Mutating a minibinder against Q9YDZ1

The target is the protein with UniProt accession Q9YDZ1, or possibly one domain of it.

Target sequence: MVQGLPGEFEDYLYRVIASLYRYAERLVVVDYPSSPTRRSIDLIVSLPGSRVVLIKAIYDASLISKKEVEELSAVANSLGVSAVIIAERMGREDLLTGVVYDRYGVNMVNLETFENFVSGREEVYVTRYKDIYTVSISSEKLREKRLEKGLSLGHLAYMLKTSRKSIYEYERGVMSPSVEKAEKLVDILGEEILEPIDILTSPRKPVSKRDFDKPEEALVGEKLLELGFKVSHAKRTVVDLVAGRSGEEGVGSRIMIVVKRSREGRERMMSRIMKGVKMGSILSSSLYAVVNREEKSLIKDIDYTKTIVKDVREFINDVSRGRVEENEE

Starting binder sequence: SPEELREAIERIYEAIRIVLEAWELEEQGRLEEAMEKYREAVRILEEVLKELEKVLPRIDSEEERKWVERVIEFLREAIELYLEFVEELEKQLGE

This is the structural model for those sequences.
């Protein structure tokens, strides 16, 4: 039944938080916007090995739209971090433990699968693809083990009751076997042919920069793109812009920006700033607040050691000269 | 029409790039040239705004109408912002 909006969302999010608390080095709850079905990000976790993951946590993933998921993916890509959806079902279908699903190009798993993966208790090998379940196979190991057993493509195909072409395609990485065929392959060739899926990969979504939310945001975004940043404009989370750029040691610069909105009062702007500081802390990024000169007085009481307040000109001057203030630990 | 909206978007981004050029001129101390660039960007935005205001009453689709209204609001805010840049330069030059 698709009734459980307020209570079920909060209950499930708390279940995910309680579970992940045991494995995360740090965890930040992103509670903006207030509606769970309109948020692109619910949690940010730092896992051992300094892996940061943006998480959408929703019991029934059919209740989130393409816009929320694409924003999750774009933000993660711009910041150089991973994204995942944790859900128990998709409409009428329950998510199976040990299976990776896809929701608009983002990996989706149930909570038990995520726990087993991050704890190291279980690897994940199975993907739901076009209404069938397929198993991740190392093309290289498959060929190696077949040749060690002295089996031709045709002989192995006969044993699996499939075509030579299918075996060839498995060995080239073009196709993945069904669960049934993979079980037979493992019986014949051994478990070494299985290749674990890393569910925490960075998304590869093109960065969108052509949305018209606010002129200051558009100008800032275009300048950051000119400077070589990946930039994402966001509508469904605390910040309005995120930007990321690789550094010399593979650790790059991350910028998070709140832009004062038309008709936004002081209290609402301050609330977004405070929540953005929390998001930035786990990302090792300072928060910039971009406001008009005449509006700076609305936010003069903030703790500027955590937030950098600029008008558009000051911000562009700072980033053009490479003077992005460093986040203090 | 979709083509008219696409052309409007392209012109808006042209104006944004011109503002960035004005910024560079301003950093070089070429304030009069910067001011002229800011004014050029504003003229482009004013032209796009006028065109979209003429098209808005003829749009039947509620979704398309809301999109165009959002672009119009963006244009008004951008024009105001860039005119503030011009006013600041006028203070520096007129004194």
């Amino acid at each position: 039944m698709v009734q459980g909006l307020p209570g079920e969302f909060e209950d499930y999010l708390y279940r995910v938080i309680a579970s992940l608390y045991r494995y995360a080095e740090r965890l930040v709850v992103v509670d903006y916007p207030s509606s769970p079905t309109r948020r692109s990000i619910d949690l940010i976790v730092s896992l051992p090995g300094s892996r940061v993951v943006l998480i959408k946590a929703i019991y029934d993933a059919s209740l989130i739209s393409k816009k929320e998921v694409e924003e999750l993916s774009a933000v993660a890509n711009s910041l150089g971090v991973s994204a995942v959806i944790i859900a128990e079902r998709m409409g009428r279908e329950d998510l199976l433990t040990g299976v990776v699903y896809d929701r608009y190009g983002v990996n989706m798993v149930n909570l038990e699968t995520f726990e087993n993966f991050v704890s190291g208790r279980e690897e994940v090998y199975v993907t739901r693809y076009k209404d069938i379940y397929t198993v991740s196979i190392s093309s290289e190991k498959l060929r190696e083990k077949r040749l060690e057993k002295g089996l031709s493509l045709g002989h192995l195909a006969y044993m699996l009751k499939t075509s030579r072409k299918s075996i060839y395609e498995y060995e080239r990485g073009v196709m993945s076997p069904s669960v049934e065929k993979a079980e037979k392959l493992v019986d014949i060739l051994g478990e070494e042919i299985l290749e674990p899926i890393d569910i925490l990969t960075s998304p590869r979504k093109p960065v969108s920069k052509r949305d018209f939310d606010k002129p200051e945001e558009a100008l800032v975004g275009e300048k950051l793109l000119e400077l070589g940043f990946k930039v994402s404009h966001a509508k469904r989370t605390v910040v309005d812009l995120v930007a990321g750029r690789s550094g010399e040691e593979g650790v790059g610069s991350r910028i998070m920006i709140v832009v004062k909105r038309s008709r936004e009062g002081r209290e609402r702007m301050m609330s977004r700033i405070m929540k953005g500081v929390k998001m930035g802390s786990i990302l090792s990024s300072s928060l910039y607040a971009v406001v008009n000169r005449e509006e700076k007085s609305l936010i003069k009481d903030i703790d500027y050691t955590k937030t950098i307040v600029k008008d558009v000109r000051e911000f562009i001057n700072d980033v053009s000269r490479g003077r992005v203030e460093e986040n203090e630990e | 029409s979709p083509e008219e909206l696409r052309e409007a978007i392209e012109r808006i981004y042209e104006a944004i790039r011109i503002v960035l050029e004005a910024w560079e001129l301003e950093e070089q101390g070429r304030l009069e040239e910067a001011m002229e660039k800011y004014r050029e960007a504003v003229r482009i935005l004013e032209e796009v705004l006028k065109e979209l205001e003429k098209v808005l009453p003829r749009i039947d689709s509620e979704e398309e109408r809301k999109w165009v209204e959002r672009v119009i609001e963006f244009l008004r805010e951008a024009i105001e912002l860039y005119l503030e840049f011009v006013e600041e330069l006028e203070k520096q030059l007129g004194e």

All structures and effects described here are computed predictions, not experimental measurements.

1. The first mutant changes the starting binder, our initial reference, by W to F at position 23, E to Q at 27, and F to Q at both 74 and 85. Predicted outcome: the set greatly destabilizes the complex. In the reference, F74 on binder helix 3 lies against target F212, K214, P215 and A218, and F85 against target R313. On helix 1, W23 meets target R313, I316 and N317, while E27 pairs with target R321. The mutant cannot be placed reliably. Replacing two aromatic rings with polar amides plausibly removes needed nonpolar surface, though no mutation is tested alone. The reference stays.

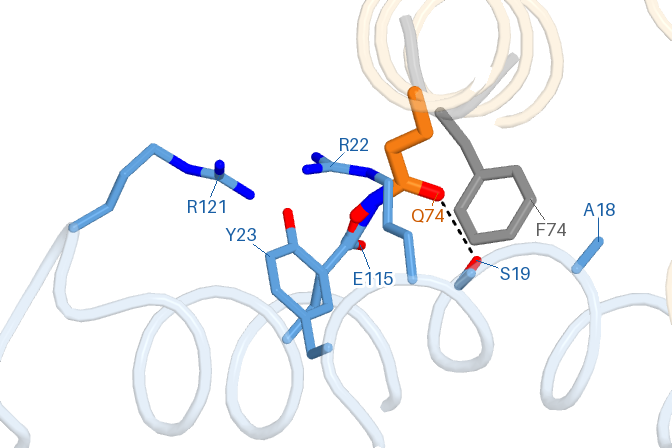
F to Q at position 74, binders overlaid, with the old side chain gray, the new one orange and target residues including A18, R22 and Y23 blue. These views use one predicted model apiece and draw its polar contacts as dashes; the text counts only contacts that most of the models share.

2. Carrying W to F at position 23, E to M at 27, W to A at 67 and L to I at 81, the modelled complex appears more stable than the reference. The binder's smaller F23 ring sits against target L219 and I316, a more hydrophobic set of partners than W23 had. M27 exchanges the salt bridge for packing against target N317 and S320. A67 gives up a glancing contact with target D211, and position 81 shifts from target E216 to P215. Better nonpolar matching may explain the gain, but the credit belongs to the set. This becomes the reference.

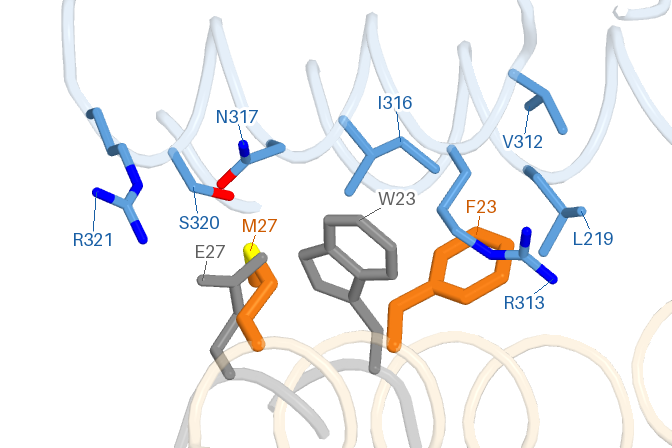
W to F at position 23 and E to M at 27, with target L219, I316, N317, S320 and R321.

3. My guess from the prediction is that Y to K at position 82 greatly weakens binding. Binder Y82, on helix 3, rests against target L219. With K82 the binder docks differently, and the lysine lies against target Y21 and R22, hydrogen bonding to the Y21 backbone. A charged, flexible side chain is probably a poor substitute for a ring beside leucine. The mutation is dropped.

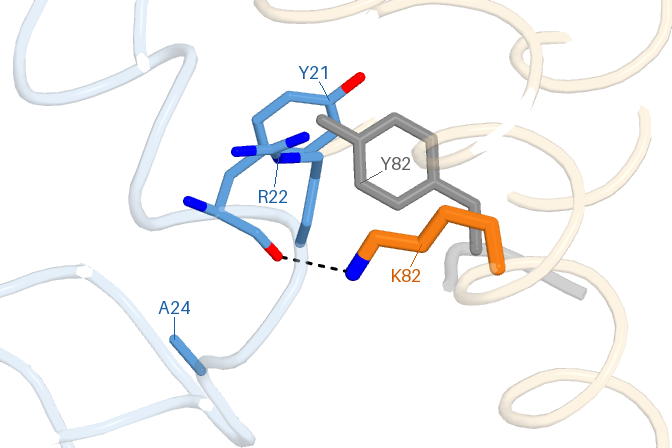
Y to K at position 82, binders overlaid, with target Y21, R22 and A24.

4. Binding-wise, the mutant with L to M at position 20 is predicted to be improved. This helix 1 residue keeps its contacts with target L219 and K223 and releases E222. Nearby, binder I81 gains target E216 and F85 gains target L219. Binder E77 no longer sits close to the like-charged target E216, although I16 loses target A218. Unbranched methionine may let the helices settle more comfortably in this background. This becomes the reference.

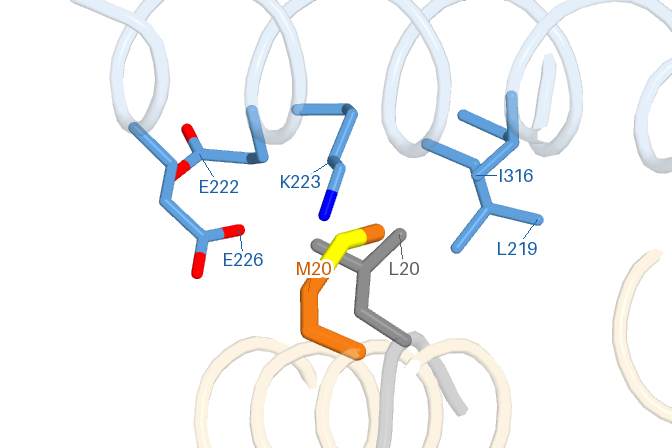
L to M at position 20, with target L219, E222, K223, E226 and I316.

5. The way I see it, combining Y to E at position 13, I to V at 16 and E to W at 77 is a large predicted loss for binding. In the reference, binder Y13 covers target R210, F212 and E222, and I16 also touches E222. Binder E77 forms a salt bridge with target K214 and leans on P215. No dependable arrangement emerges for the mutant. An acid near target E222, a shorter side chain at 16 and the lost charge pair could each contribute. None is kept.

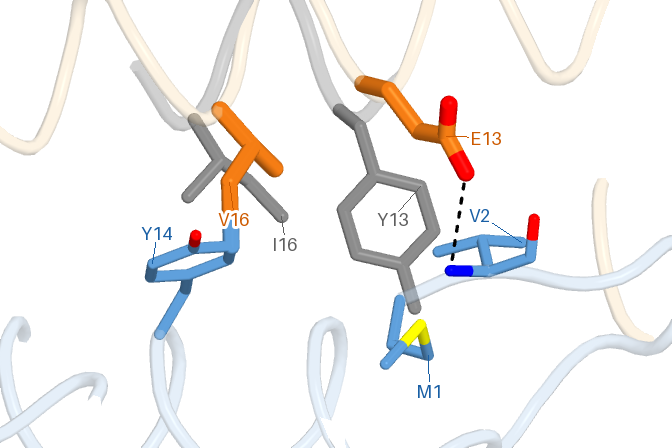
Y to E at position 13 and I to V at 16, binders overlaid, with target M1, V2 and Y14.

6. If M to E at position 27, I to L at 81 and Y to W at 82 were made, predicted binding would be essentially untouched. Binder L81 meets target P215 and E216 as isoleucine does, and W82 keeps the contact with target L219. Binder E27 only grazes target S320 and R321, where methionine rests on S320. Position 82 seems to accept another aromatic ring, in contrast to lysine. The reference stays.

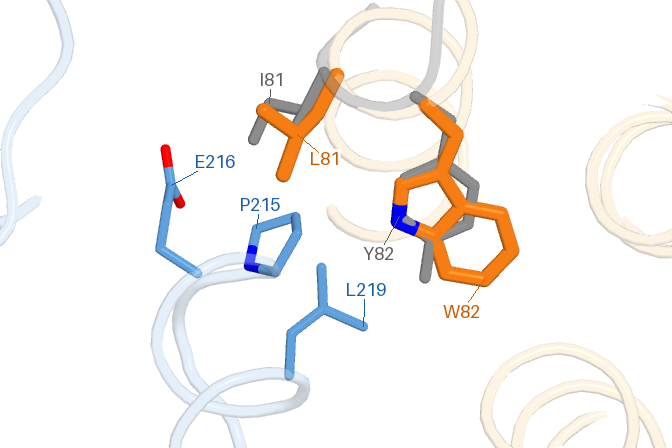
I to L at position 81 and Y to W at 82, with target P215, E216 and L219.

7. Computed outcome of Y to D at position 13, M to Q at 27 and F to Q at 85: the complex is strongly destabilized. The reference has Y13 against target R210, F212 and E222, M27 against target S320, and F85 against target L219 and R313. The mutant's placement is too uncertain to read contacts from. As in mutants 1 and 5, interface rings give way to polar groups, a likely cause that cannot be pinned on one position. The set is dropped.

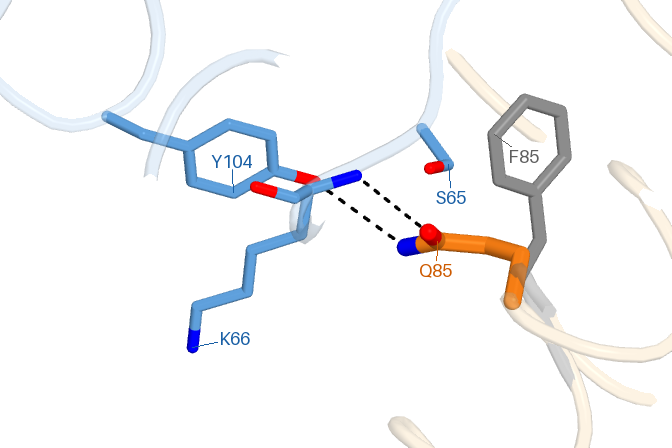
F to Q at position 85, binders overlaid, with target S65, K66 and Y104.

8. Carrying E to R at position 10, M to L at 20 and M to E at 27, the modelled complex appears less stable than the reference. Binder position 10 has no lasting contact either way. L20 adds target E222 and I316, and E27 recovers its salt bridge with target R321. However, the contacts that binder I81 and F85 gained in mutant 4 disappear. Weaker packing along helix 3 may outweigh the additions, though the mutations are not separated. The reference stays.

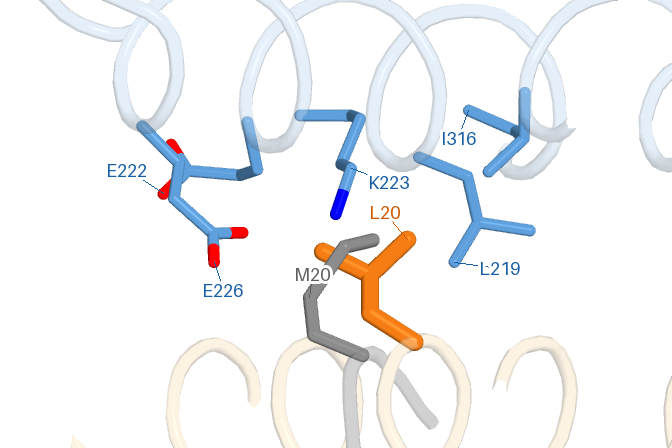
M to L at position 20, with target L219, E222, K223, E226 and I316.

9. My guess is that I to F at position 9, M to E at 27 and I to L at 81 together strengthen predicted binding. Neither residue at binder position 9 holds a steady target contact, E27 merely brushes target S320, and L81 retains target P215 and E216. Binder Y13 loses target E222, and F74 loses target A218. These contacts do not explain the gain. Mutant 6 shares the mutations at 27 and 81, which hints at a role for F9, but it also differs at 82. This becomes the reference.

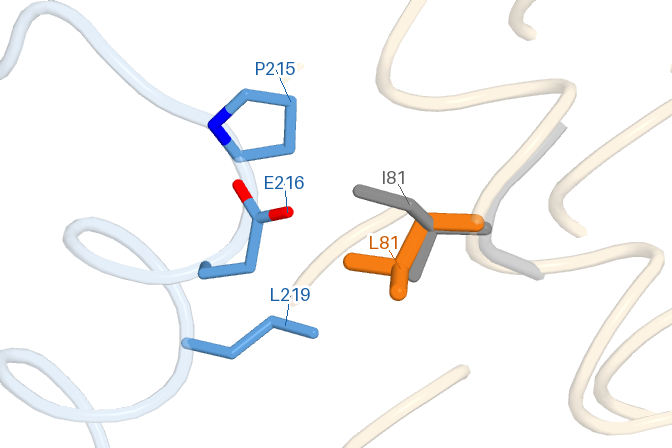
I to L at position 81, with target P215, E216 and L219.

10. Binding-wise, the mutant with E to H at position 77 and E to Q at 88 is predicted to be about unchanged. Binder H77 stays against target P215 and trades the K214 salt bridge for a hydrogen bond to target E216. Binder Q88 remains against target R313 and adds a hydrogen bond to it. The new polar contacts may offset the lost charge pair. Neither mutation is kept.

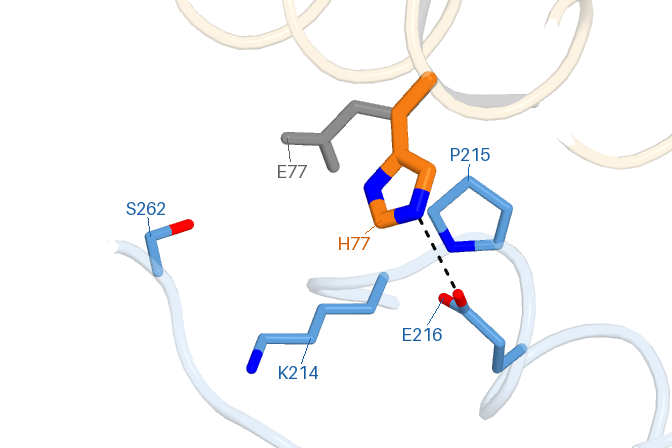
E to H at position 77, with target K214, P215, E216 and S262.

11. The way I see it, F to I at position 9, E to R at 21 and F to Y at 74 amount to a non-event for predicted binding. Binder Y74 follows target F212, D213, K214 and P215 just as phenylalanine does, suggesting room for a hydroxyl. I9 picks up target F212, while position 21 has no persistent contact before or after. F9 is therefore dispensable, at least in this combination. The reference stays.

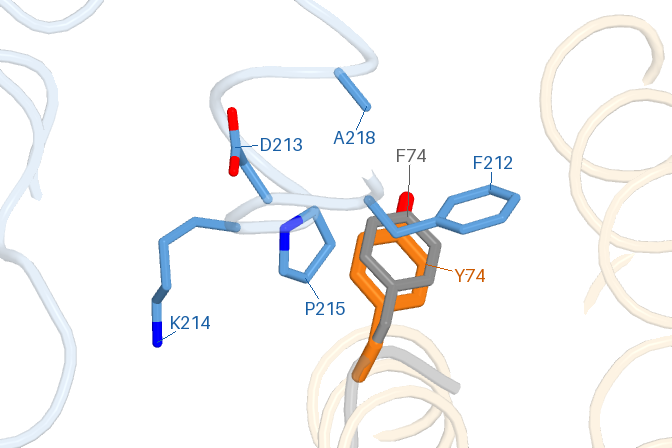
F to Y at position 74, with target F212, D213, K214, P215 and A218.

12. If Y to W at position 13 were made, binding would be expected to stay much the same. The larger ring keeps target R210 and F212 and also reaches E222. Target L219 gains a contact with binder F23 but loses one with I16. Tyrosine apparently supplies enough aromatic surface already, and it is retained.

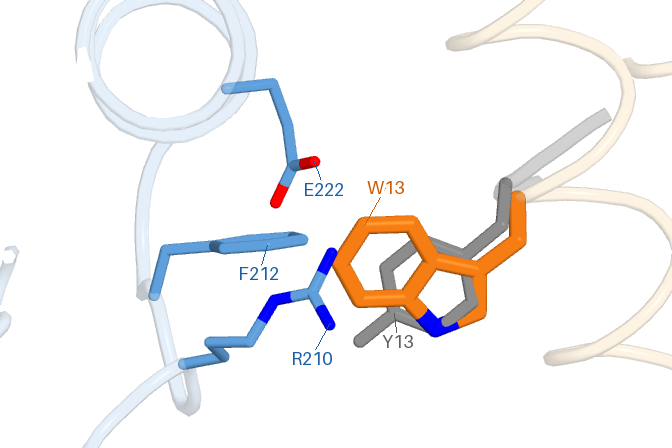
Y to W at position 13, with target R210, F212 and E222.

13. Predicted outcome of M to L at position 20 and V to I at 55: the complex is left about as stable. Binder L20 keeps target L219, E222 and K223 and swaps E226 for I316. Position 55, on helix 2, has no steady target partner. Binder I12, Y13 and F23 gain contacts while Y82 and F85 lose some, so helix 1 may recover what helix 3 gives up. The reference stays.

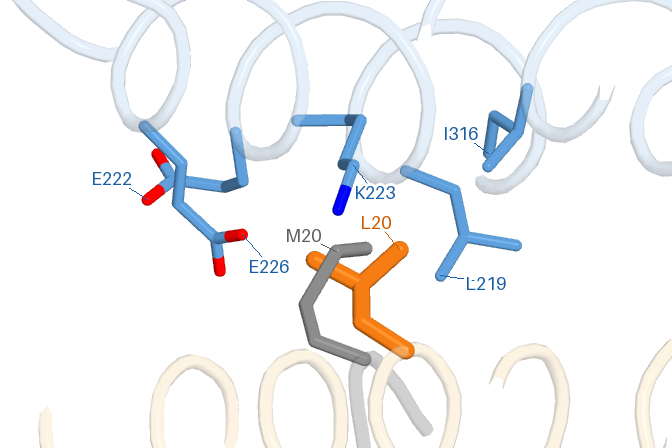
M to L at position 20, with target L219, E222, K223, E226 and I316.

14. Carrying M to L at position 20 and R to E at 70, the modelled complex appears about as stable as the reference. Binder L20 again exchanges target E226 for I316, and neither residue at 70 engages the target consistently. Binder E27 gains a hydrogen bond to target N317 and a salt bridge with R321, while Y82 loses target L219 and F85 loses target R313. Methionine's earlier advantage seems to depend on the surrounding sequence. The reference stays.

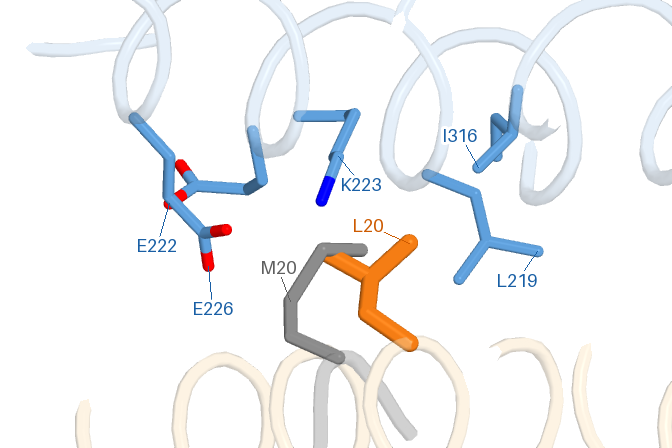
M to L at position 20, with target L219, E222, K223, E226 and I316.

The best design is mutant 9, predicted to bind far better than the start. Its net mutations are I to F at position 9, L to M at 20, W to F at 23 and W to A at 67.

Final sequence: SPEELREAFERIYEAIRIVMEAFELEEQGRLEEAMEKYREAVRILEEVLKELEKVLPRIDSEEERKAVERVIEFLREAIELYLEFVEELEKQLGE

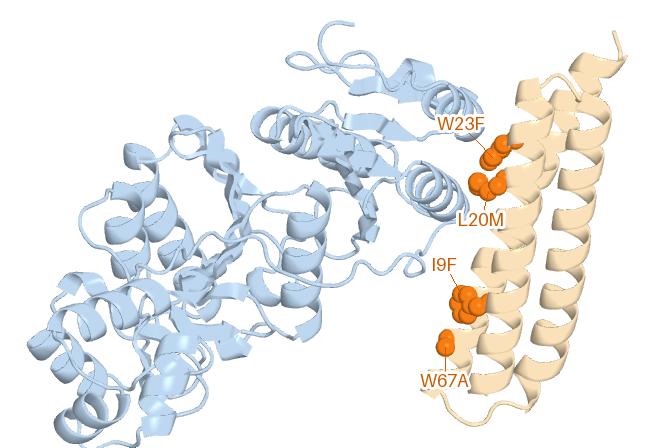
The whole final complex, with the target pale blue, the binder pale orange and side chains that differ from the start as orange spheres.

The predictions favor a largely hydrophobic face on binder helices 1 and 3. Aromatic rings at 13 (Y or W) and 74 (F or Y) cover the target loop around F212, and binder A78 and L81 sit against target P215. Binder I16, V19, M20, Y82 and F85 surround target L219, while binder F23 meets target I316. Tryptophan is tolerated at 82, and leucine matches methionine at 20 in some backgrounds.

At the edges, binder E26 and E77 pair with target R313 and K214, although a hydrogen-bonding side chain can apparently serve at 77, and a salt bridge from position 27 is optional. Above all, the predictions disfavor replacing interface rings with charged or small polar side chains. That is shown directly for lysine at 82 and suggested by combined mutations at 13, 74 and 85.